Biochemist: The target is a DinB family protein from Streptomyces: MRRHDIGTGTPPLQADERTALIGWLDLQRQILRWKCEGLSDEDAHRSVVPTSPVMTMAGLISHMRWTEHMWLEVLFLGGDEKQNPSFDESSEDADWHTDGRPLAELLVEYEAQCARSNEIVAAASPDDVGRHPGFRSGSANLRWMLIHLVEETGRHAGHADIVRELLDGTKGYY

The starting design is a 64-residue minibinder: MSFALVRARIFDEDGDLVMTRYSYILVPDDATHDELLDLFLDANPDINEDDYPDDGFEFKVARQ

Modelled complex:
Amino acid sequence: MRRHDIGTGTPPLQADERTALIGWLDLQRQILRWKCEGLSDEDAHRSVVPTSPVMTMAGLISHMRWTEHMWLEVLFLGGDEKQNPSFDESSEDADWHTDGRPLAELLVEYEAQCARSNEIVAAASPDDVGRHPGFRSGSANLRWMLIHLVEETGRHAGHADIVRELLDGTKGYY
Amino acid sequence: MSFALVRARIFDEDGDLVMTRYSYILVPDDATHDELLDLFLDANPDINEDDYPDDGFEFKVARQ
Repeated sequence: MRRHDIGTGTPPLQADERTALIGWLDLQRQILRWKCEGLSDEDAHRSVVPTSPVMTMAGLISHMRWTEHMWLEVLFLGGDEKQNPSFDESSEDADWHTDGRPLAELLVEYEAQCARSNEIVAAASPDDVGRHPGFRSGSANLRWMLIHLVEETGRHAGHADIVRELLDGTKGYY
Repeated sequence: MSFALVRARIFDEDGDLVMTRYSYILVPDDATHDELLDLFLDANPDINEDDYPDDGFEFKVARQ
């Protein structure tokens, strides 16, 4: 089984801002997906951090899907929050809850969101501000949101490193 | 403390929803309603607490 090939799949060393930001986000997304490789559905839903029981591998994938939806579809484009479980009144952490759904299904949904996110980013300028009327007077721009998504996806990829190591001893990439 | 997207729903005296506001705020892990209200108002100085009933603010915290 092949580890991430250093020198391929990395962000371009020279790129305009939008290309650089989405390239670094794509790298974090790839790392997160790699941590799911070879994982059974049983282990994907196993809680191994006692003080953060919702932070399973499946939960991380679900959370990152809905985090991208929140920032880019809801807050940036001004779309409807109603389908996003992050705002579900009936459950705390509902965006982390996967109801034992197959990891492959969760990954397909995550990848679909990543593709939709890329379409949104490609159609906009980093200087464009979020359109949701309730989001801090529409003050954050796409640049800010992309930097935040790189930070959050990378942070959760680090959580995925530790979760995967606790599950079966697989260590993080390079 | 962690950063969260905080959704405030603000209701009038008749119980009708009049505003939804999202703020990206550093919040305590077990923030009380009063703590969330204070943090929310600090982040949203255009909102005057006195324009709404005492129980008119509802918060949902989406932790990042």

Where do they meet?

Structural biologist: All structures and binding effects here are inferred by computation, not observed. The target offers a hydrophobic patch of helix residues M70, W71, L75 and W144, with loop residues F87 and F135. Beside it lie the acidic E81, D88, E89 and E92. The binder presents three strands, carrying L5, R7 and R9 on the first, Y22 and Y24 on the second, and E58, K60 and A62 on the third. Its terminal Q64 reaches target H148 and E152.

Biochemist: What happens with E58R and K60Q, on the third strand?

Structural biologist: The pair is predicted to be beneficial. Binder E58 sits near the like-charged target E89, and arginine removes that pairing without finding a stable partner. Q60 gives up lysine's salt bridge to target E92 and lies against F87 and E89. Relief of repulsion is a plausible cause, though this mutant cannot separate the edits. It becomes the reference, the design to beat.

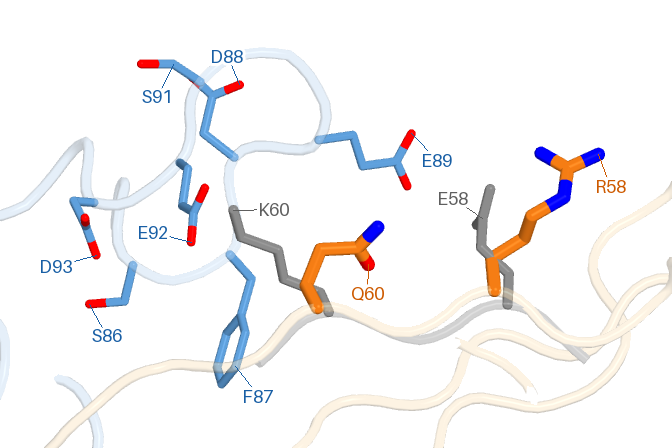
E58R and K60Q near target F87, E89 and E92, with old side chains gray, new ones orange and target residues blue. In every panel, a dashed line is a polar contact in that particular model; the discussion ignores those that don't recur across predictions.

Biochemist: And R21I and Y24L on the second strand, with N44H in a loop?

Structural biologist: Together they are predicted to be neutral. L24 keeps tyrosine's contact with target W71 and W144, loses H148, and hydrogen-bonds to S137 through its backbone. I21 and H44 both meet target R136, replacing residues that contributed little contact. Gains and losses may cancel, and the reference stands.

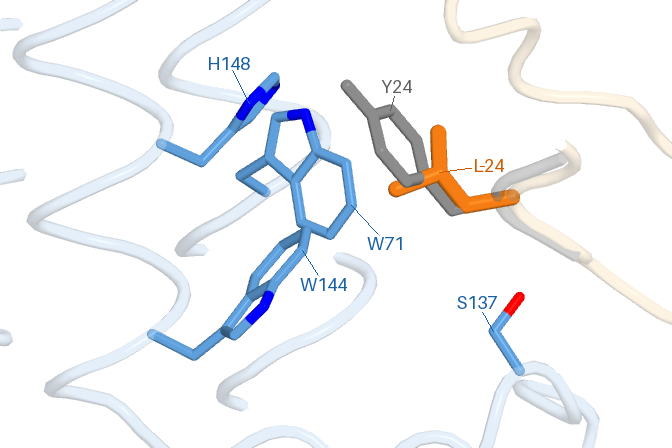
Y24L beside target W71, S137, W144 and H148.

Biochemist: What about Y22W, on the second strand?

Structural biologist: It is predicted to be strongly deleterious. Binder Y22 nestles among target L75, F87 and H132, hydrogen-bonds to E81, and pairs backbone to backbone with G134. Tryptophan keeps much of the packing and bonds to H132, but loses the E81 and G134 bonds. Binder R7 also loses its E81 salt bridge. The larger ring, lacking a hydroxyl, probably disrupts this polar network.

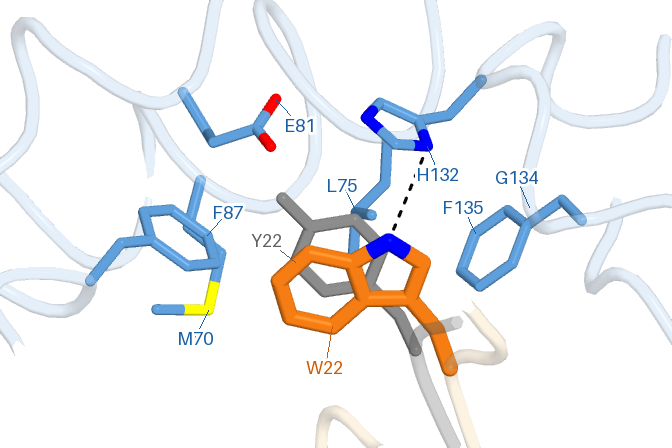
Y22W among target L75, E81, F87, H132 and G134.

Biochemist: How does R7N on the first strand fare alongside Q64L at the terminus?

Structural biologist: That mutant is predicted to be severely deleterious, and it cannot be placed reliably on the target. In the reference, R7 forms salt bridges with target E81 and E89 and bonds to the F87 backbone, while Q64 bonds to W71 and H148. Asparagine is short and uncharged, and leucine's side chain cannot hydrogen-bond. Either change could be responsible.

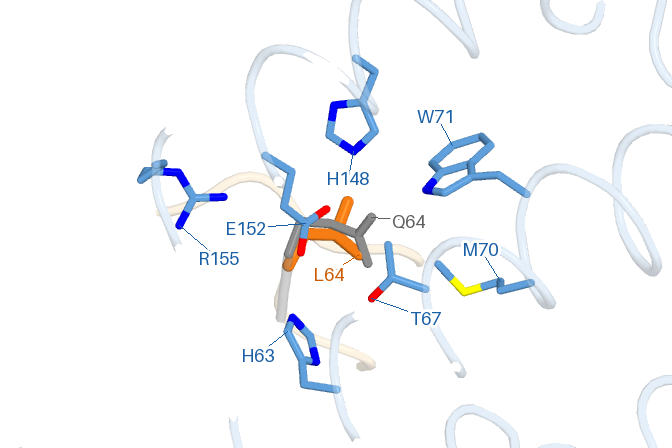
Q64L with target W71, H148, E152 and R155.

Biochemist: Suppose the only edit is Y24I.

Structural biologist: The effect is predicted to be deleterious. Isoleucine retains target W71 and W144 and trades H148 for F135, while binder R21 comes near the like-charged target R136. Leucine also lost H148 in a neutral mutant, so that loss may not be the explanation. Branching next to the backbone might fit poorly, or leucine's companion edits may have compensated.

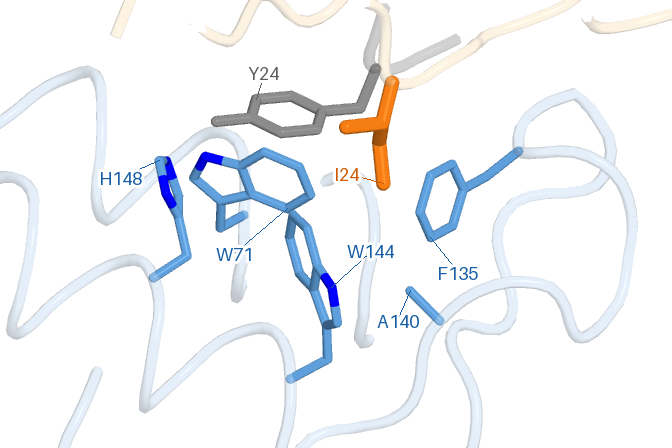
Y24I beside target W71, F135, W144 and H148.

Biochemist: What do R7M and R21H do?

Structural biologist: They are predicted to be deleterious, and the binder shifts. M7 still touches target F87 but loses arginine's salt bridges and its bond to the F87 backbone. H21 rests against target R136, whereas R21 only grazed G134 and S137. Binder L5, Y22 and A62 also shed hydrophobic contacts. The missing charge at position 7 is a likely cause, though it is not isolated.

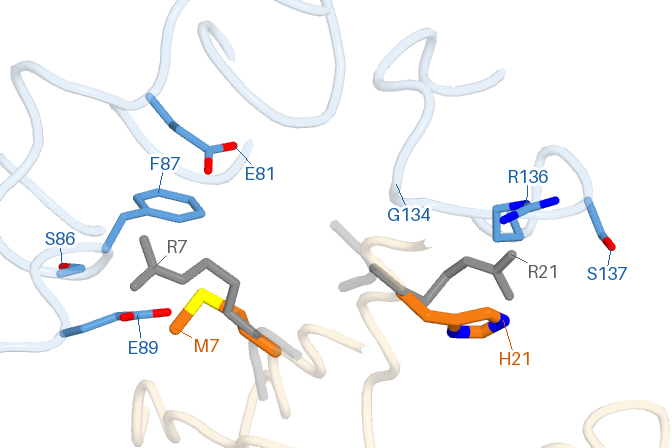
R7M and R21H near target E81, F87, E89 and R136.

Biochemist: Take R7E and Y22H, plus the loop edit D46L.

Structural biologist: The combination is predicted to be highly deleterious, with no dependable binding arrangement. In the reference pose, E7 would face the negative charges of target E81 and E89, and histidine might not reach E81 as Y22 does. Binder D46 only brushes target S137. The first two edits look more suspect, but that is inference.

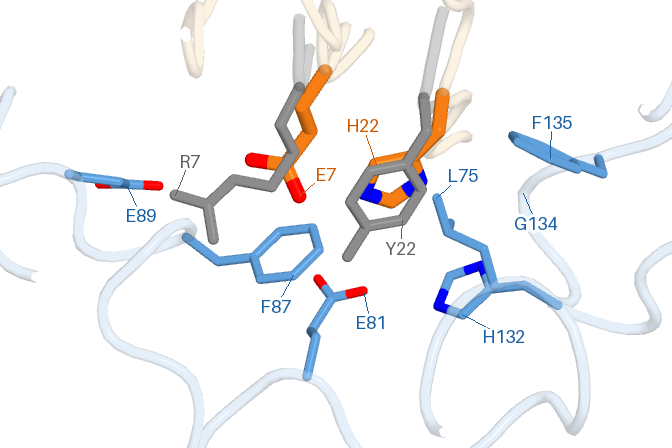
R7E and Y22H with target L75, E81, F87 and E89.

Biochemist: What does Q64M do at the terminus?

Structural biologist: This edit is predicted to be beneficial. Glutamine lies against target H148 and E152. Methionine turns toward T67, M70 and S86, while its backbone hydrogen-bonds to W71 and H148. A flexible, nonpolar side chain apparently extends the hydrophobic interface while the main chain serves the polar partners. The reference now carries E58R, K60Q and Q64M.

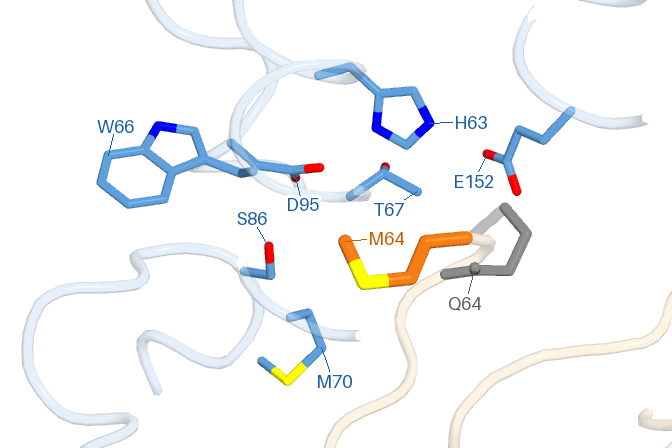
Q64M near target T67, M70, S86 and E152.

Biochemist: And A62V, on the third strand?

Structural biologist: Though small, the change is predicted to be strongly deleterious. Alanine sits against target F87, whereas valine touches S86 instead. Binder L5 loses target W71, and M64 loses T67 and its backbone bond to W71, despite gaining other contacts. There seems to be little room for a branched side chain here.

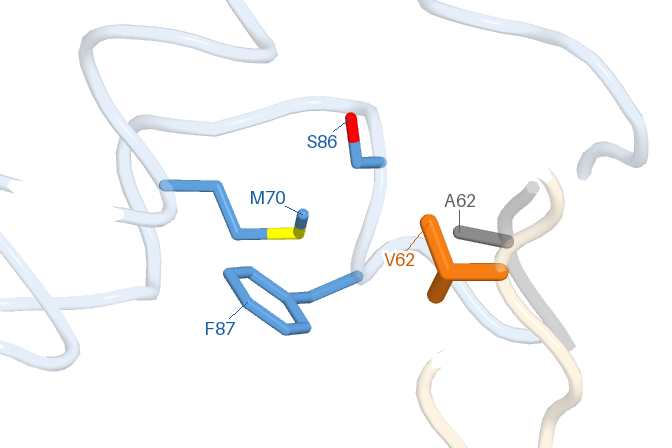
A62V beside target M70, S86 and F87.

Biochemist: What if V61L accompanies A62E?

Structural biologist: Those edits are predicted to be severely deleterious, leaving the binder's position uncertain. Binder V61 has only glancing contact with target F87. Glutamate at 62 would put bulk and charge against that ring, which fits the idea of a tight space, but V61L may contribute too.

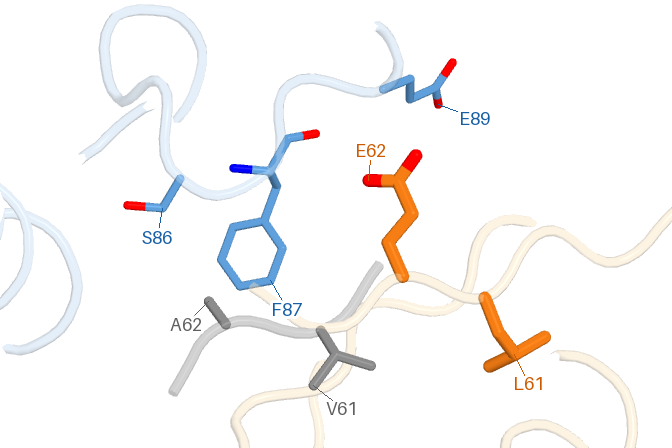
V61L and A62E laid onto the reference pose, near target S86, F87 and E89.

Biochemist: How does R7W compare with the reference?

Structural biologist: It is predicted to be strongly deleterious. Tryptophan contacts target M70, S86 and F87 but forfeits arginine's E89 salt bridge and its bond to the F87 backbone. Binder R9 takes over that bond, while L5 loses F87 and Y22 loses contact with E81. Added hydrophobic surface seems a poor substitute for a long, positive side chain beside this acidic loop.

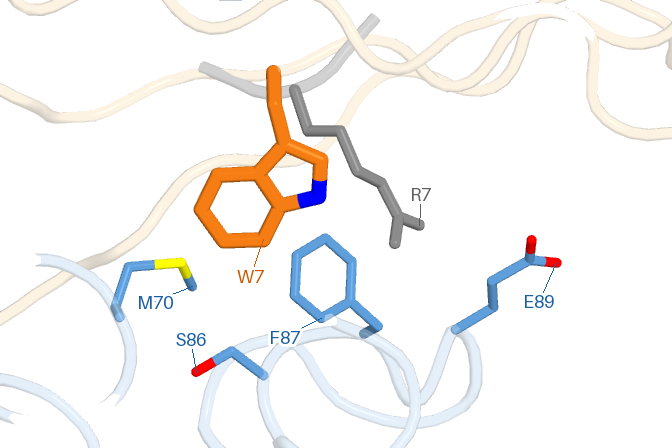
R7W among target M70, S86, F87 and E89.

Biochemist: What about M64E?

Structural biologist: Glutamate there is predicted to be deleterious. It abandons methionine's contacts with target T67, M70 and S86. It bonds to H148 and forms a salt bridge with R155, but also approaches E151 and E152. Repulsion and lost packing probably outweigh the new bridge.

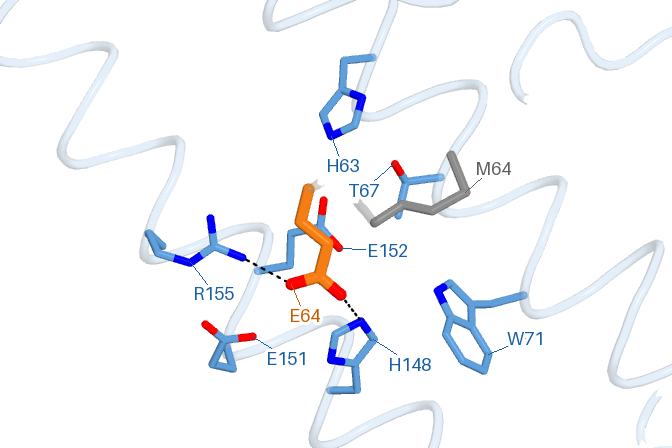
M64E near target H148, E151, E152 and R155.

Biochemist: And Q60K together with M64E?

Structural biologist: This pair is predicted to be deleterious as well. K60 keeps target F87, exchanges glutamine's E89 contact for a salt bridge to E92, and bonds to the S91 backbone. E64 again lies by target E151 and E152, and since it is unfavorable alone, it probably explains the result.

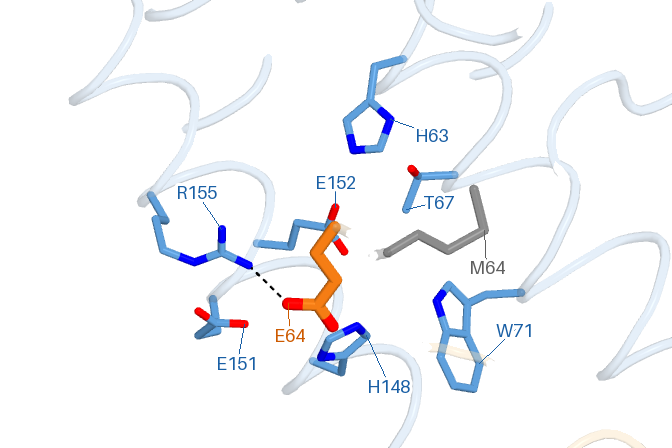
M64E with target T67, H148, E151, E152 and R155.

Biochemist: What if M64E is paired with L5M, on the first strand?

Structural biologist: Again the mutant is predicted to be deleterious. M5 keeps leucine's contacts with target M70, W71, L75 and F87 and adds F135. E64 still faces the target's glutamates, which could mask any benefit at position 5.

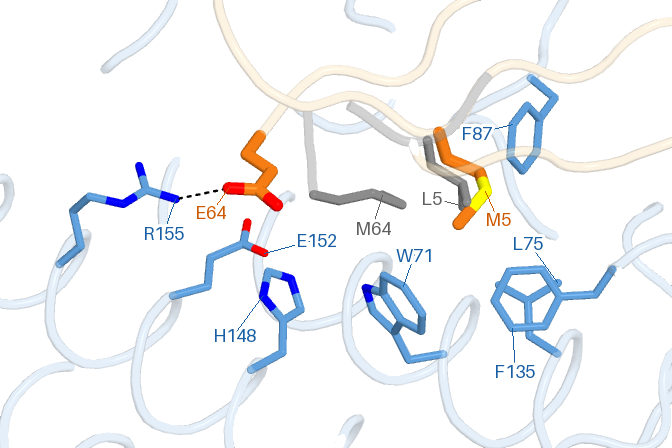
L5M and M64E near target W71, L75, F87, F135 and E152.

Biochemist: How does Q60K do alone?

Structural biologist: It is predicted to be neutral, so the reference stays. Lysine leaves target E89 but keeps F87, bridges to E92, and bonds to the D88 and S91 backbone. Those bonds may only repay the cost of shedding water. The result also hints that E58R drove the earlier gain, although position 64 has changed since.

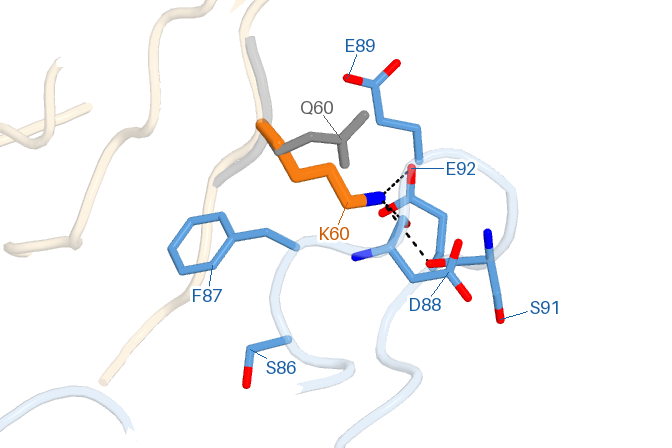
Q60K beside target F87, D88, E89, S91 and E92.

Biochemist: What about L5M, N44D and Q60K together?

Structural biologist: The trio is predicted to be beneficial. M5 gives up leucine's contact with target M70 but reaches F135, while binder Y22 picks up M70. K60 regains the E92 bridge and the bond to the D88 backbone. Binder M64 trades S86 for side-chain contact with W71, losing its backbone bond there. D44 has no lasting partner, whereas N44 skimmed target S137. Better filling of the hydrophobic patch is plausible, but no single edit can take the credit. This becomes the reference.

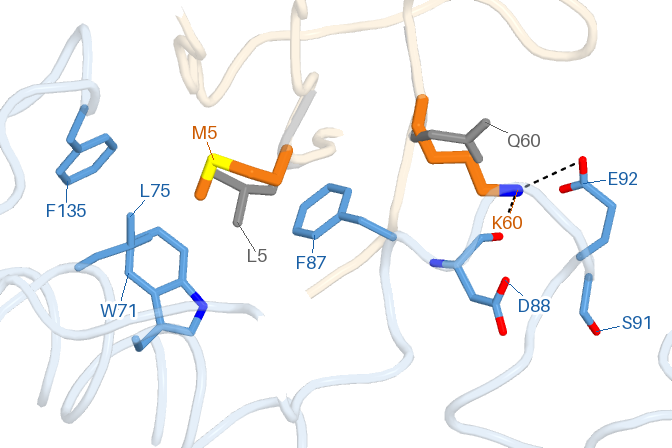
L5M and Q60K with target W71, L75, F87, E92 and F135.

Biochemist: Which design comes out best overall?

Structural biologist: That one, with L5M, N44D, E58R and Q64M, and position 60 back to lysine: MSFAMVRARIFDEDGDLVMTRYSYILVPDDATHDELLDLFLDADPDINEDDYPDDGFRFKVARM

It is predicted to be a large improvement on the start, with a confidently modelled interface in which R58 now forms a salt bridge with target E89.

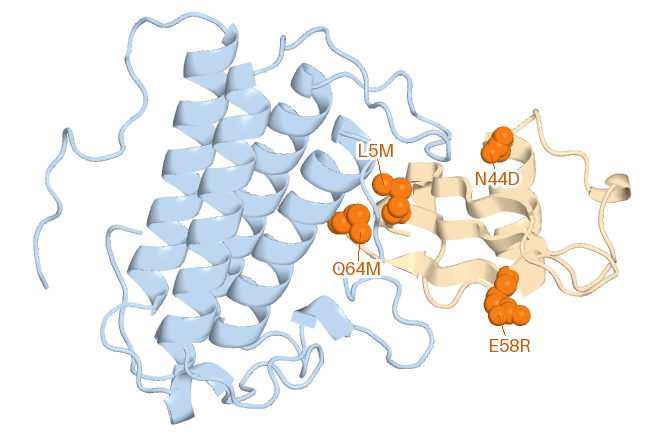
The final complex, with the target pale blue, the binder pale orange and side chains that differ from the start as orange spheres.

Biochemist: So what does this target want from a binder?

Structural biologist: The predictions favor a nonpolar center bordered by positive charge. Methionine or leucine at binder position 5 and methionine at 64 cover the patch around target M70, W71 and F87. Tyrosine at 22 both packs and bonds to target E81, tyrosine at 24 meets W71 and W144, and alanine at 62 fits closely against F87. Facing the acidic loop, the predictions favor arginine at 7, with R9 and R58 nearby, while 60 accepts lysine or glutamine.

They disfavor replacing R7, enlarging A62, tryptophan at 22, isoleucine at 24, and acidic side chains near target E89, E151 or E152. Extra contacts are not expected to help when they displace the existing fit.